# Editing a nanobody against a RelE/StbE toxin

The surface this nanobody covers takes in part of a helix, stretches of strand and several loops, mixing hydrophobic side chains with charged ones. It belongs to a RelE/StbE family mRNA interferase toxin from a type II toxin-antitoxin system of Labrys, and the sequence may represent just one domain. All structures and binding effects here are computed, and only experiments could confirm them.

Target sequence: MQVRWTTPALSDIEHIHAWHKPHSEHDAAKLVSRLRERAESLAALPKQGRPGRVAGTRELTVSGTSYLILYRLRGDYVDLLRVLHTRQQWPLKS

Starting nanobody: QVQLVETGGGLVQAGGSLRLSCATSGFDLIFYSAGWYRQAPGKERELVASIGVLGNTKYADSVKGRFTISRDNAKNTISLEMNSLKPDDTAVYYCNIFDNLHKPSHNWGQGTQVTVSS

This is the structural model for those sequences.
């Protein structure tokens, strides 16, 4: 199957990199590289993620990180929907 | 063209209930976290409930246990069930979606007025 990066998923990767960069630019780059590798592995093993909490989606937990990849299978494609922290945070304290 | 349309507001007695609905269009809701805000006269707009892409929810302390946010991605709708309403809940209610930085989009609807009388 072919992996497709949606704009929201690409933006998630950019945000994750920016969030981690102040602590260690090297570790931020390694994290993003790991997330990209695991996402691309879905081309060969599209069902390795679990059935997702949202109907019609699947979730792949990325071992050794605090992130998961939310994706769906569409014809010959794996659509990467989002890359999310496993403990989703409240959007800025209200 | 991102559009958000709020409905379901009205006048209700204290202790009553309302269900708000947010119709979304111009995007696929499945990609986004979403929330309900409210703004009382002379106050800043505040986030009262949010729902993540994965369906997890969070509530402001002032509404926890009384309000329930939900989403229906197939119908492009976000809902707010409001129970045990208090006069302090009187406000214009707005829905929105969040970007990756958890900031609301710039596309606000007109809102829907909720008025709770004692």
């Amino acid at each position: 199957m072919q992996v497709r990066w949606t704009t929201p998923a690409l933006s998630d990767i950019e945000h994750i990199h920016a969030w981690h960069k102040p602590h260690s630019e090297h570790d931020a780059a390694k994290l993003v590289s790991r997330l990209r590798e695991r996402a691309e592995s879905l081309a060969a093993l599209p069902k390795q993620g679990r059935p997702g909490r949202v109907a019609g989606t699947r979730e792949l937990t990325v071992s050794g990180t605090s992130y998961l990849i939310l994706y769906r299978l569409r014809g010959d494609y794996v659509d990467l929907l989002r890359v999310l922290h496993t403990r989703q945070q409240w959007p800025l304290k209200s | 063209q991102v559009q958000l349309v709020e409905t379901g507001g009205g006048l209700v007695q204290a202790g009553g209930s309302l269900r708000l609905s947010c119709a979304t269009s111009g995007f696929d809701l499945i990609f986004y976290s979403a929330g309900w805000y409210r703004q009382a006269p002379g106050k800043e707009r505040e986030l009262v409930a949010s729902i993540g892409v994965l369906g997890n929810t969070k509530y402001a302390d002032s509404v926890k246990g009384r309000f329930t946010i939900s989403r229906d991605n197939a119908k492009n709708t976000i809902s707010l069930e409001m129970n045990s309403l208090k006069p302090d809940d009187t406000a214009v209610y707005y829905c929105n979606i969040f970007d990756n930085l958890h900031k609301p989009s710039h596309n606000w609807g007109q809102g829907t007025q909720v008025t709770v009388s004692s």

Residues are numbered sequentially along each chain, without an antibody numbering scheme. Each mutant is built on the running best and compared with it, beginning with the starting nanobody.

## F98L

What happens when leucine replaces the binder's Phe98 in CDR3? The mutant ranks worse. Phe98 has no steady contact with the target, yet with leucine the binder cannot be placed confidently. The contacts don't explain this, though the ring may support the loop's shape.

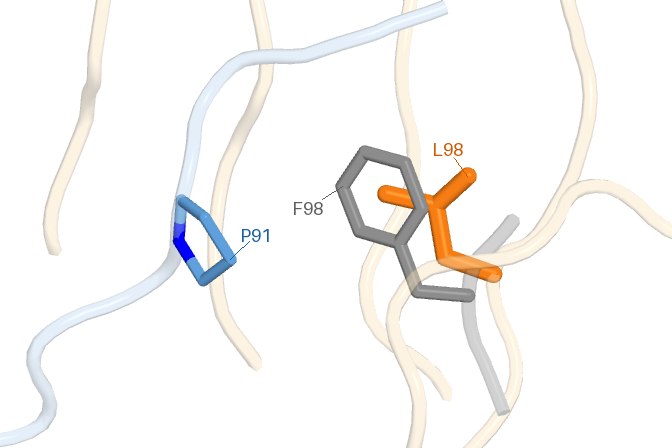
F98L near target Pro91, with the old side chain gray, the new one orange and target residues blue. In every panel, a dashed line is a polar contact in that particular model; the text counts only contacts that most of the models share.

## F98W

How does a larger aromatic ring fare at the same position? F98W underperforms in silico, again leaving the binding pose uncertain. With both a smaller and a larger side chain behind, phenylalanine's particular shape may matter.

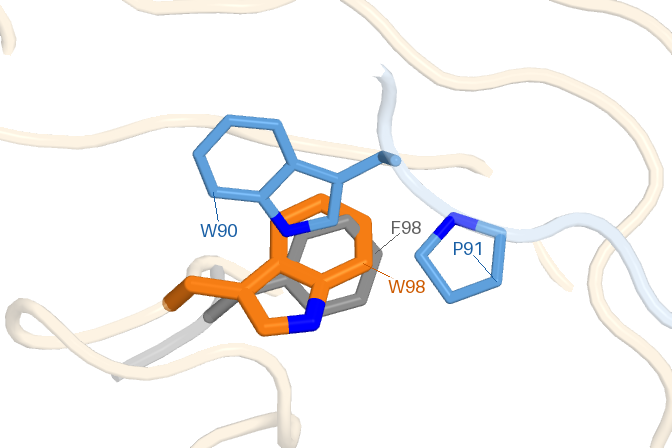
F98W beside target Trp90 and Pro91.

## Y32W

What does tryptophan do in place of the binder's Tyr32 in CDR1? Predicted binding is reduced. The tyrosine only grazes the target's Pro8 and Arg82, and the mutant has no reliable pose. The bulkier ring may be hard to accommodate.

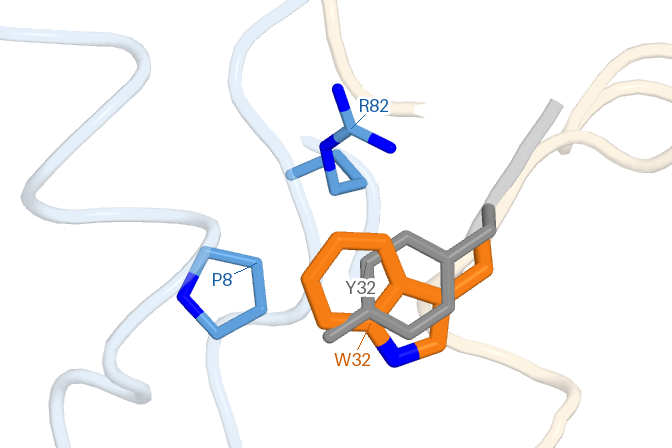
Y32W with target Pro8 and Arg82.

## V53A

What follows from trimming the binder's Val53 in CDR2 to alanine? The mutant ranks far lower. Valine rests against the target's Arg82 and Leu84, both on a strand, while the alanine version has no dependable placement. Losing valine's branches plausibly leaves a hydrophobic gap.

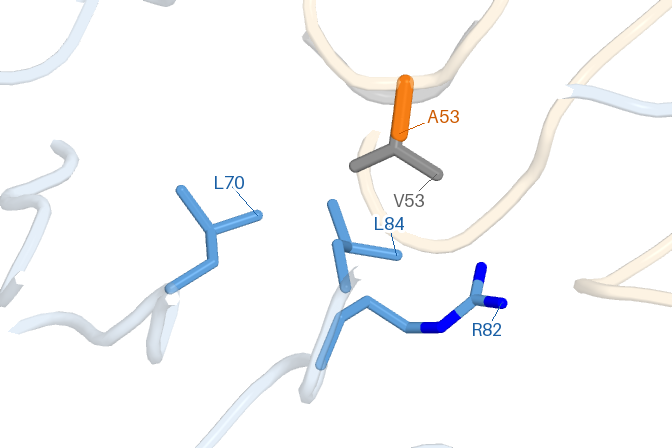
V53A with target Leu70, Arg82 and Leu84.

## I30S

How does serine compare with the binder's Ile30 in CDR1? It comes out behind in the prediction. Isoleucine lies against the target's Val54, a nonpolar contact that a small hydroxyl side chain is probably ill suited to replace. The mutant's pose is unresolved.

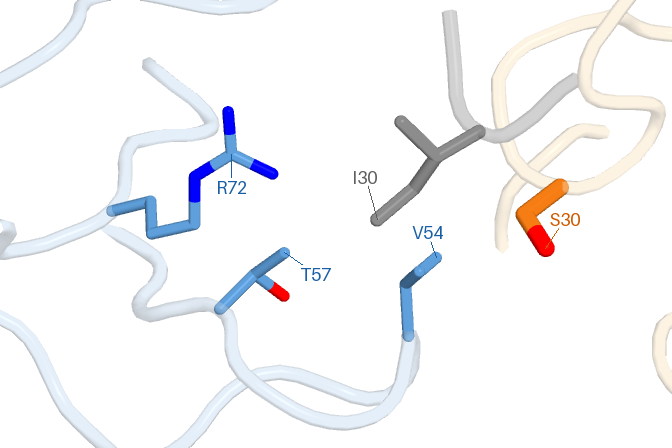
I30S with target Val54, Thr57 and Arg72.

## F31S

What about serine in place of the binder's Phe31 in CDR1? The mutant ranks far better and becomes the running best. Phenylalanine touches the target's Thr6, Pro8 and Leu81. Serine retains the Pro8 contact and the backbone hydrogen bond to target Arg82.

Elsewhere, binder Tyr32 settles against target Pro8 and binder Asn100 against target His15, while binder Val53 leaves target Arg82. Removing the ring may let the loops seat more comfortably.

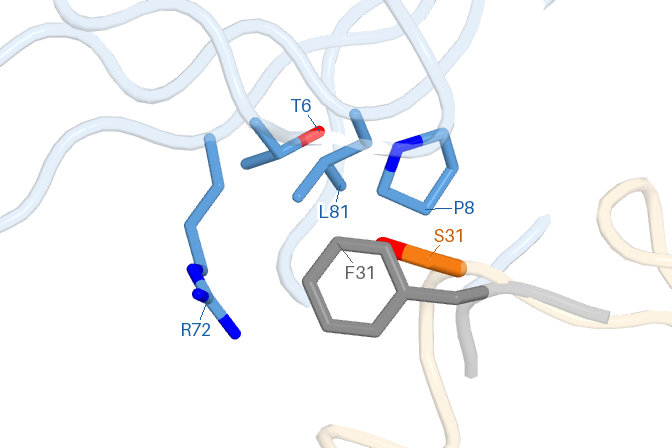
F31S with target Thr6, Pro8, Arg72 and Leu81.

## S31T and I51L

How does the binder fare with threonine at 31 and leucine at 51 in CDR2? The pair ranks worse. Thr31 keeps serine's contacts and adds target Leu81, while position 51 only brushes target Trp90 either way.

Binder Ser50 and Val53 gain contacts with target Trp90 and Arg82, but binder Tyr32 loses target Pro8 and Val53 loses target Leu70. This partly reverses the shifts seen with F31S, although neither edit can be blamed alone.

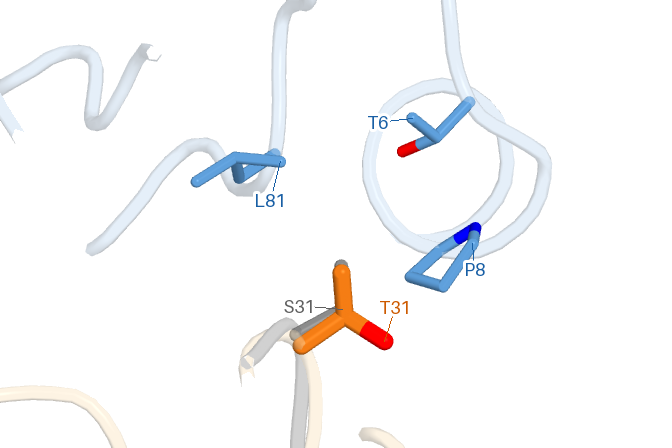
S31T with target Thr6, Pro8 and Leu81.

## I30L

What if the binder's Ile30 becomes its isomer, leucine? Predicted binding is reduced. In the running best, isoleucine sits against the target's Thr57, Arg72 and Leu81, and leucine meets the same residues. The contacts leave the drop unexplained, but branching pattern may matter alongside hydrophobicity.

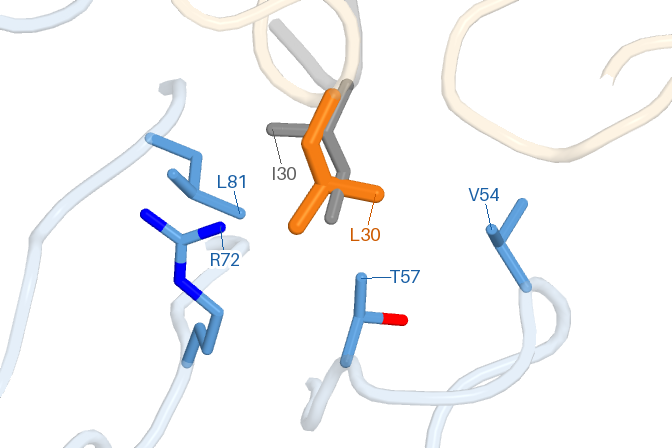
I30L with target Val54, Thr57, Arg72 and Leu81.

## K58R

What comes of swapping the binder's Lys58 in CDR2 for arginine? The mutant ranks about the same, so lysine stays. Lysine lies along the target's Trp90 and Leu92, whereas arginine keeps only Leu92. Either long, positive side chain seems acceptable.

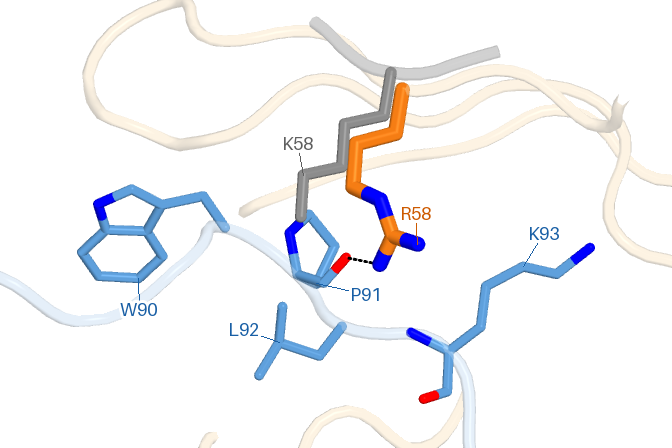
K58R with target Trp90, Pro91, Leu92 and Lys93.

## S31D and N56L

How do aspartate at binder position 31 and leucine at 56 in CDR2 perform together? They fall far behind in the prediction. Before the edits, Ser31 meets target Pro8 and Arg82, and Asn56 touches target Trp90. Afterwards no trustworthy pose emerges. A charge beside the proline could be costly, as could losing asparagine's polar group, but the effects cannot be separated.

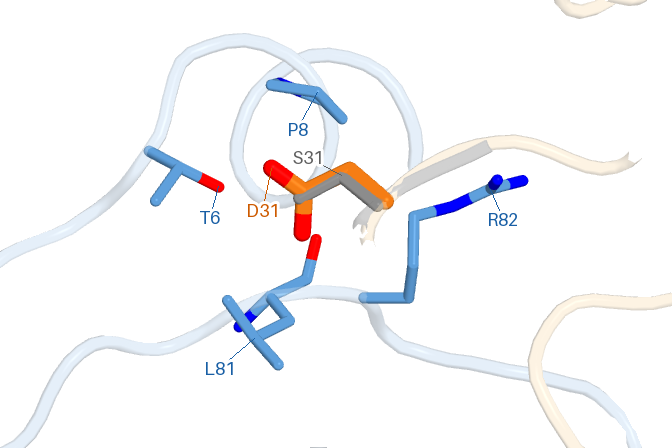
S31D, laid onto the earlier design's pose, with target Thr6, Pro8, Leu81 and Arg82.

## N100T

What is the effect of threonine replacing the binder's Asn100 in CDR3? The mutant outperforms the running best in silico and takes its place. Asparagine hydrogen-bonds to the target helix at Ser11, Asp12 and the backbone of Pro8, and touches His15. Threonine instead nestles against target Pro8, Ser11 and Arg82 and hydrogen-bonds to His15, while binder His102 loosens from target Pro91.

Threonine's combination of methyl and hydroxyl may suit this partly nonpolar spot well enough to outweigh the lost hydrogen bonds.

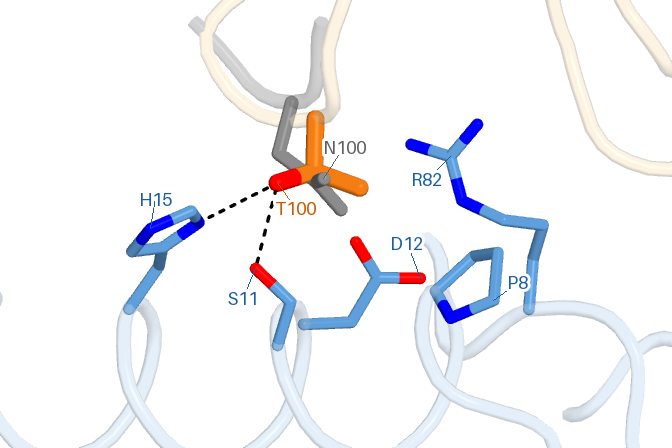
N100T with target Pro8, Ser11, Asp12, His15 and Arg82.

## H102Q

Where does glutamine at the binder's His102 in CDR3 leave things? Predicted binding is essentially unchanged, and histidine is kept. Histidine skims the target's Gln88, Gln89 and Pro91, while glutamine makes firmer contact with Pro91. That contact appears to count for little.

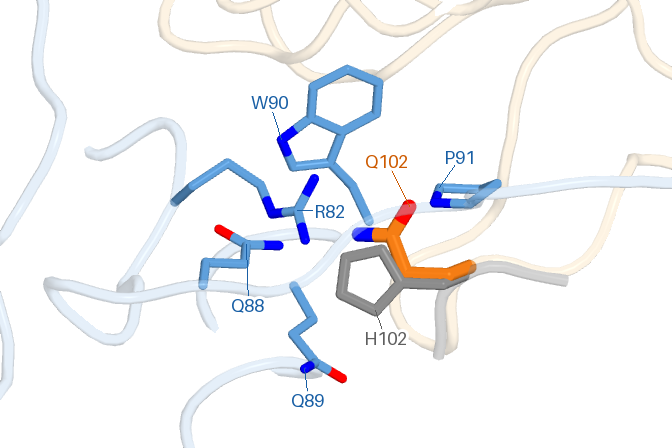
H102Q with target Arg82, Gln88, Gln89, Trp90 and Pro91.

## V53M

How does methionine do at binder position 53? It ranks lower. Valine now touches the target's Leu70, whereas methionine reaches Arg82, Leu84 and Trp90 instead, and binder Leu54 also loses target Leu70. Together with V53A, this suggests a site sized for valine.

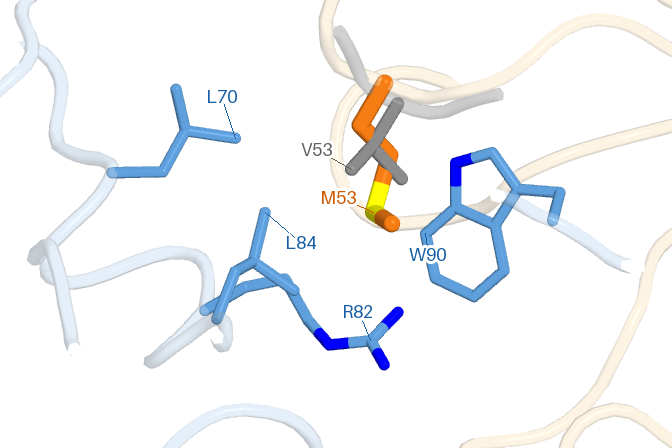
V53M with target Leu70, Arg82, Leu84 and Trp90.

## Y32A

What happens when the binder's Tyr32 shrinks to alanine? The mutant underperforms in silico. The tyrosine ring now leans on the target's Pro8, a common pairing in proteins, while alanine holds no lasting contact. Since tryptophan also ranks lower, a medium-sized ring seems to fit best.

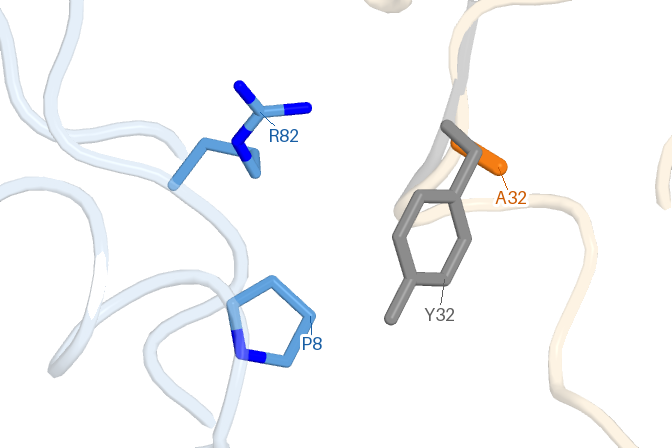
Y32A with target Pro8 and Arg82.

## S50G and I51K

What results from glycine at binder position 50 and lysine at 51, both in CDR2? Predicted binding is improved, and this mutant becomes the running best. Ser50 grazes the target's Trp90, Pro91 and Leu92, and Gly50 only Trp90. Position 51 hardly meets Trp90 before or after.

The clearer changes lie elsewhere: binder Ser33 and Phe98 now press against target Trp90, while binder Leu47 loses target Leu92. The pair may let the tryptophan settle closer, but neither edit is tested alone.

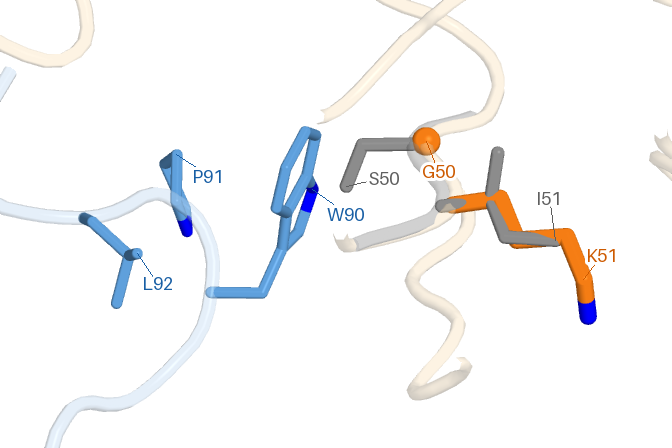
S50G and I51K with target Trp90, Pro91 and Leu92.

## S31F

In this changed setting, how does phenylalanine fare back at binder position 31? It ranks worse. The ring regains the target's Thr6 and Leu81 while keeping the Pro8 contact and the backbone bond to Arg82. However, binder Ile30 loses target Arg72, and binder Thr100 loses its hydrogen bond to target His15. Bulk here again seems to disturb other contacts.

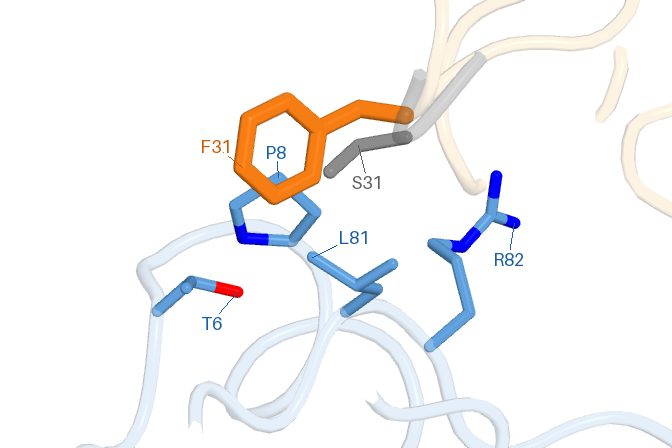
S31F with target Thr6, Pro8, Leu81 and Arg82.

## What this target wants from a binder

The best design overall carries F31S, S50G, I51K and N100T. It ranks far better than the start, and its interface is predicted with confidence.

Final nanobody: QVQLVETGGGLVQAGGSLRLSCATSGFDLISYSAGWYRQAPGKERELVAGKGVLGNTKYADSVKGRFTISRDNAKNTISLEMNSLKPDDTAVYYCNIFDTLHKPSHNWGQGTQVTVSS

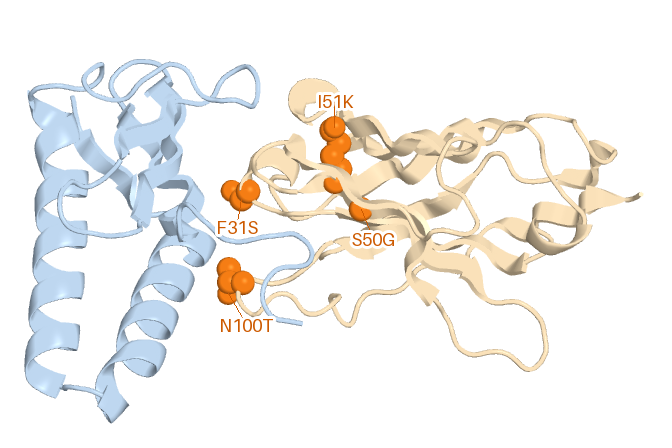
The final complex, with the target pale blue, the binder pale orange and side chains that differ from the start as orange spheres.

In CDR1, the predictions favor isoleucine at 30 against target Thr57, Arg72 and Leu81, small neutral serine at 31 with its backbone bonded to target Arg82, and tyrosine at 32 on target Pro8. In CDR3, they favor threonine at 100, hydrogen-bonded to target His15, and phenylalanine at 98, which joins binder Ser33 and Lys58 around target Trp90. In CDR2, they favor compact valine at 53 and the Gly50 and Lys51 pair.

Other modelled contacts are never tested by an edit: binder Asp28 forms a salt bridge with target Arg72, binder Leu54 meets target Arg53, Leu70 and Leu84, and binder Leu101 lies on target His15. Binder positions 58 and 102 tolerate the similar residues tried.

The predictions argue against bulk at binder position 31, against resizing 32, 53 or 98, and against serine or leucine at 30. They reward side chains that fit alongside their neighbors, even when a larger one would touch more of the target.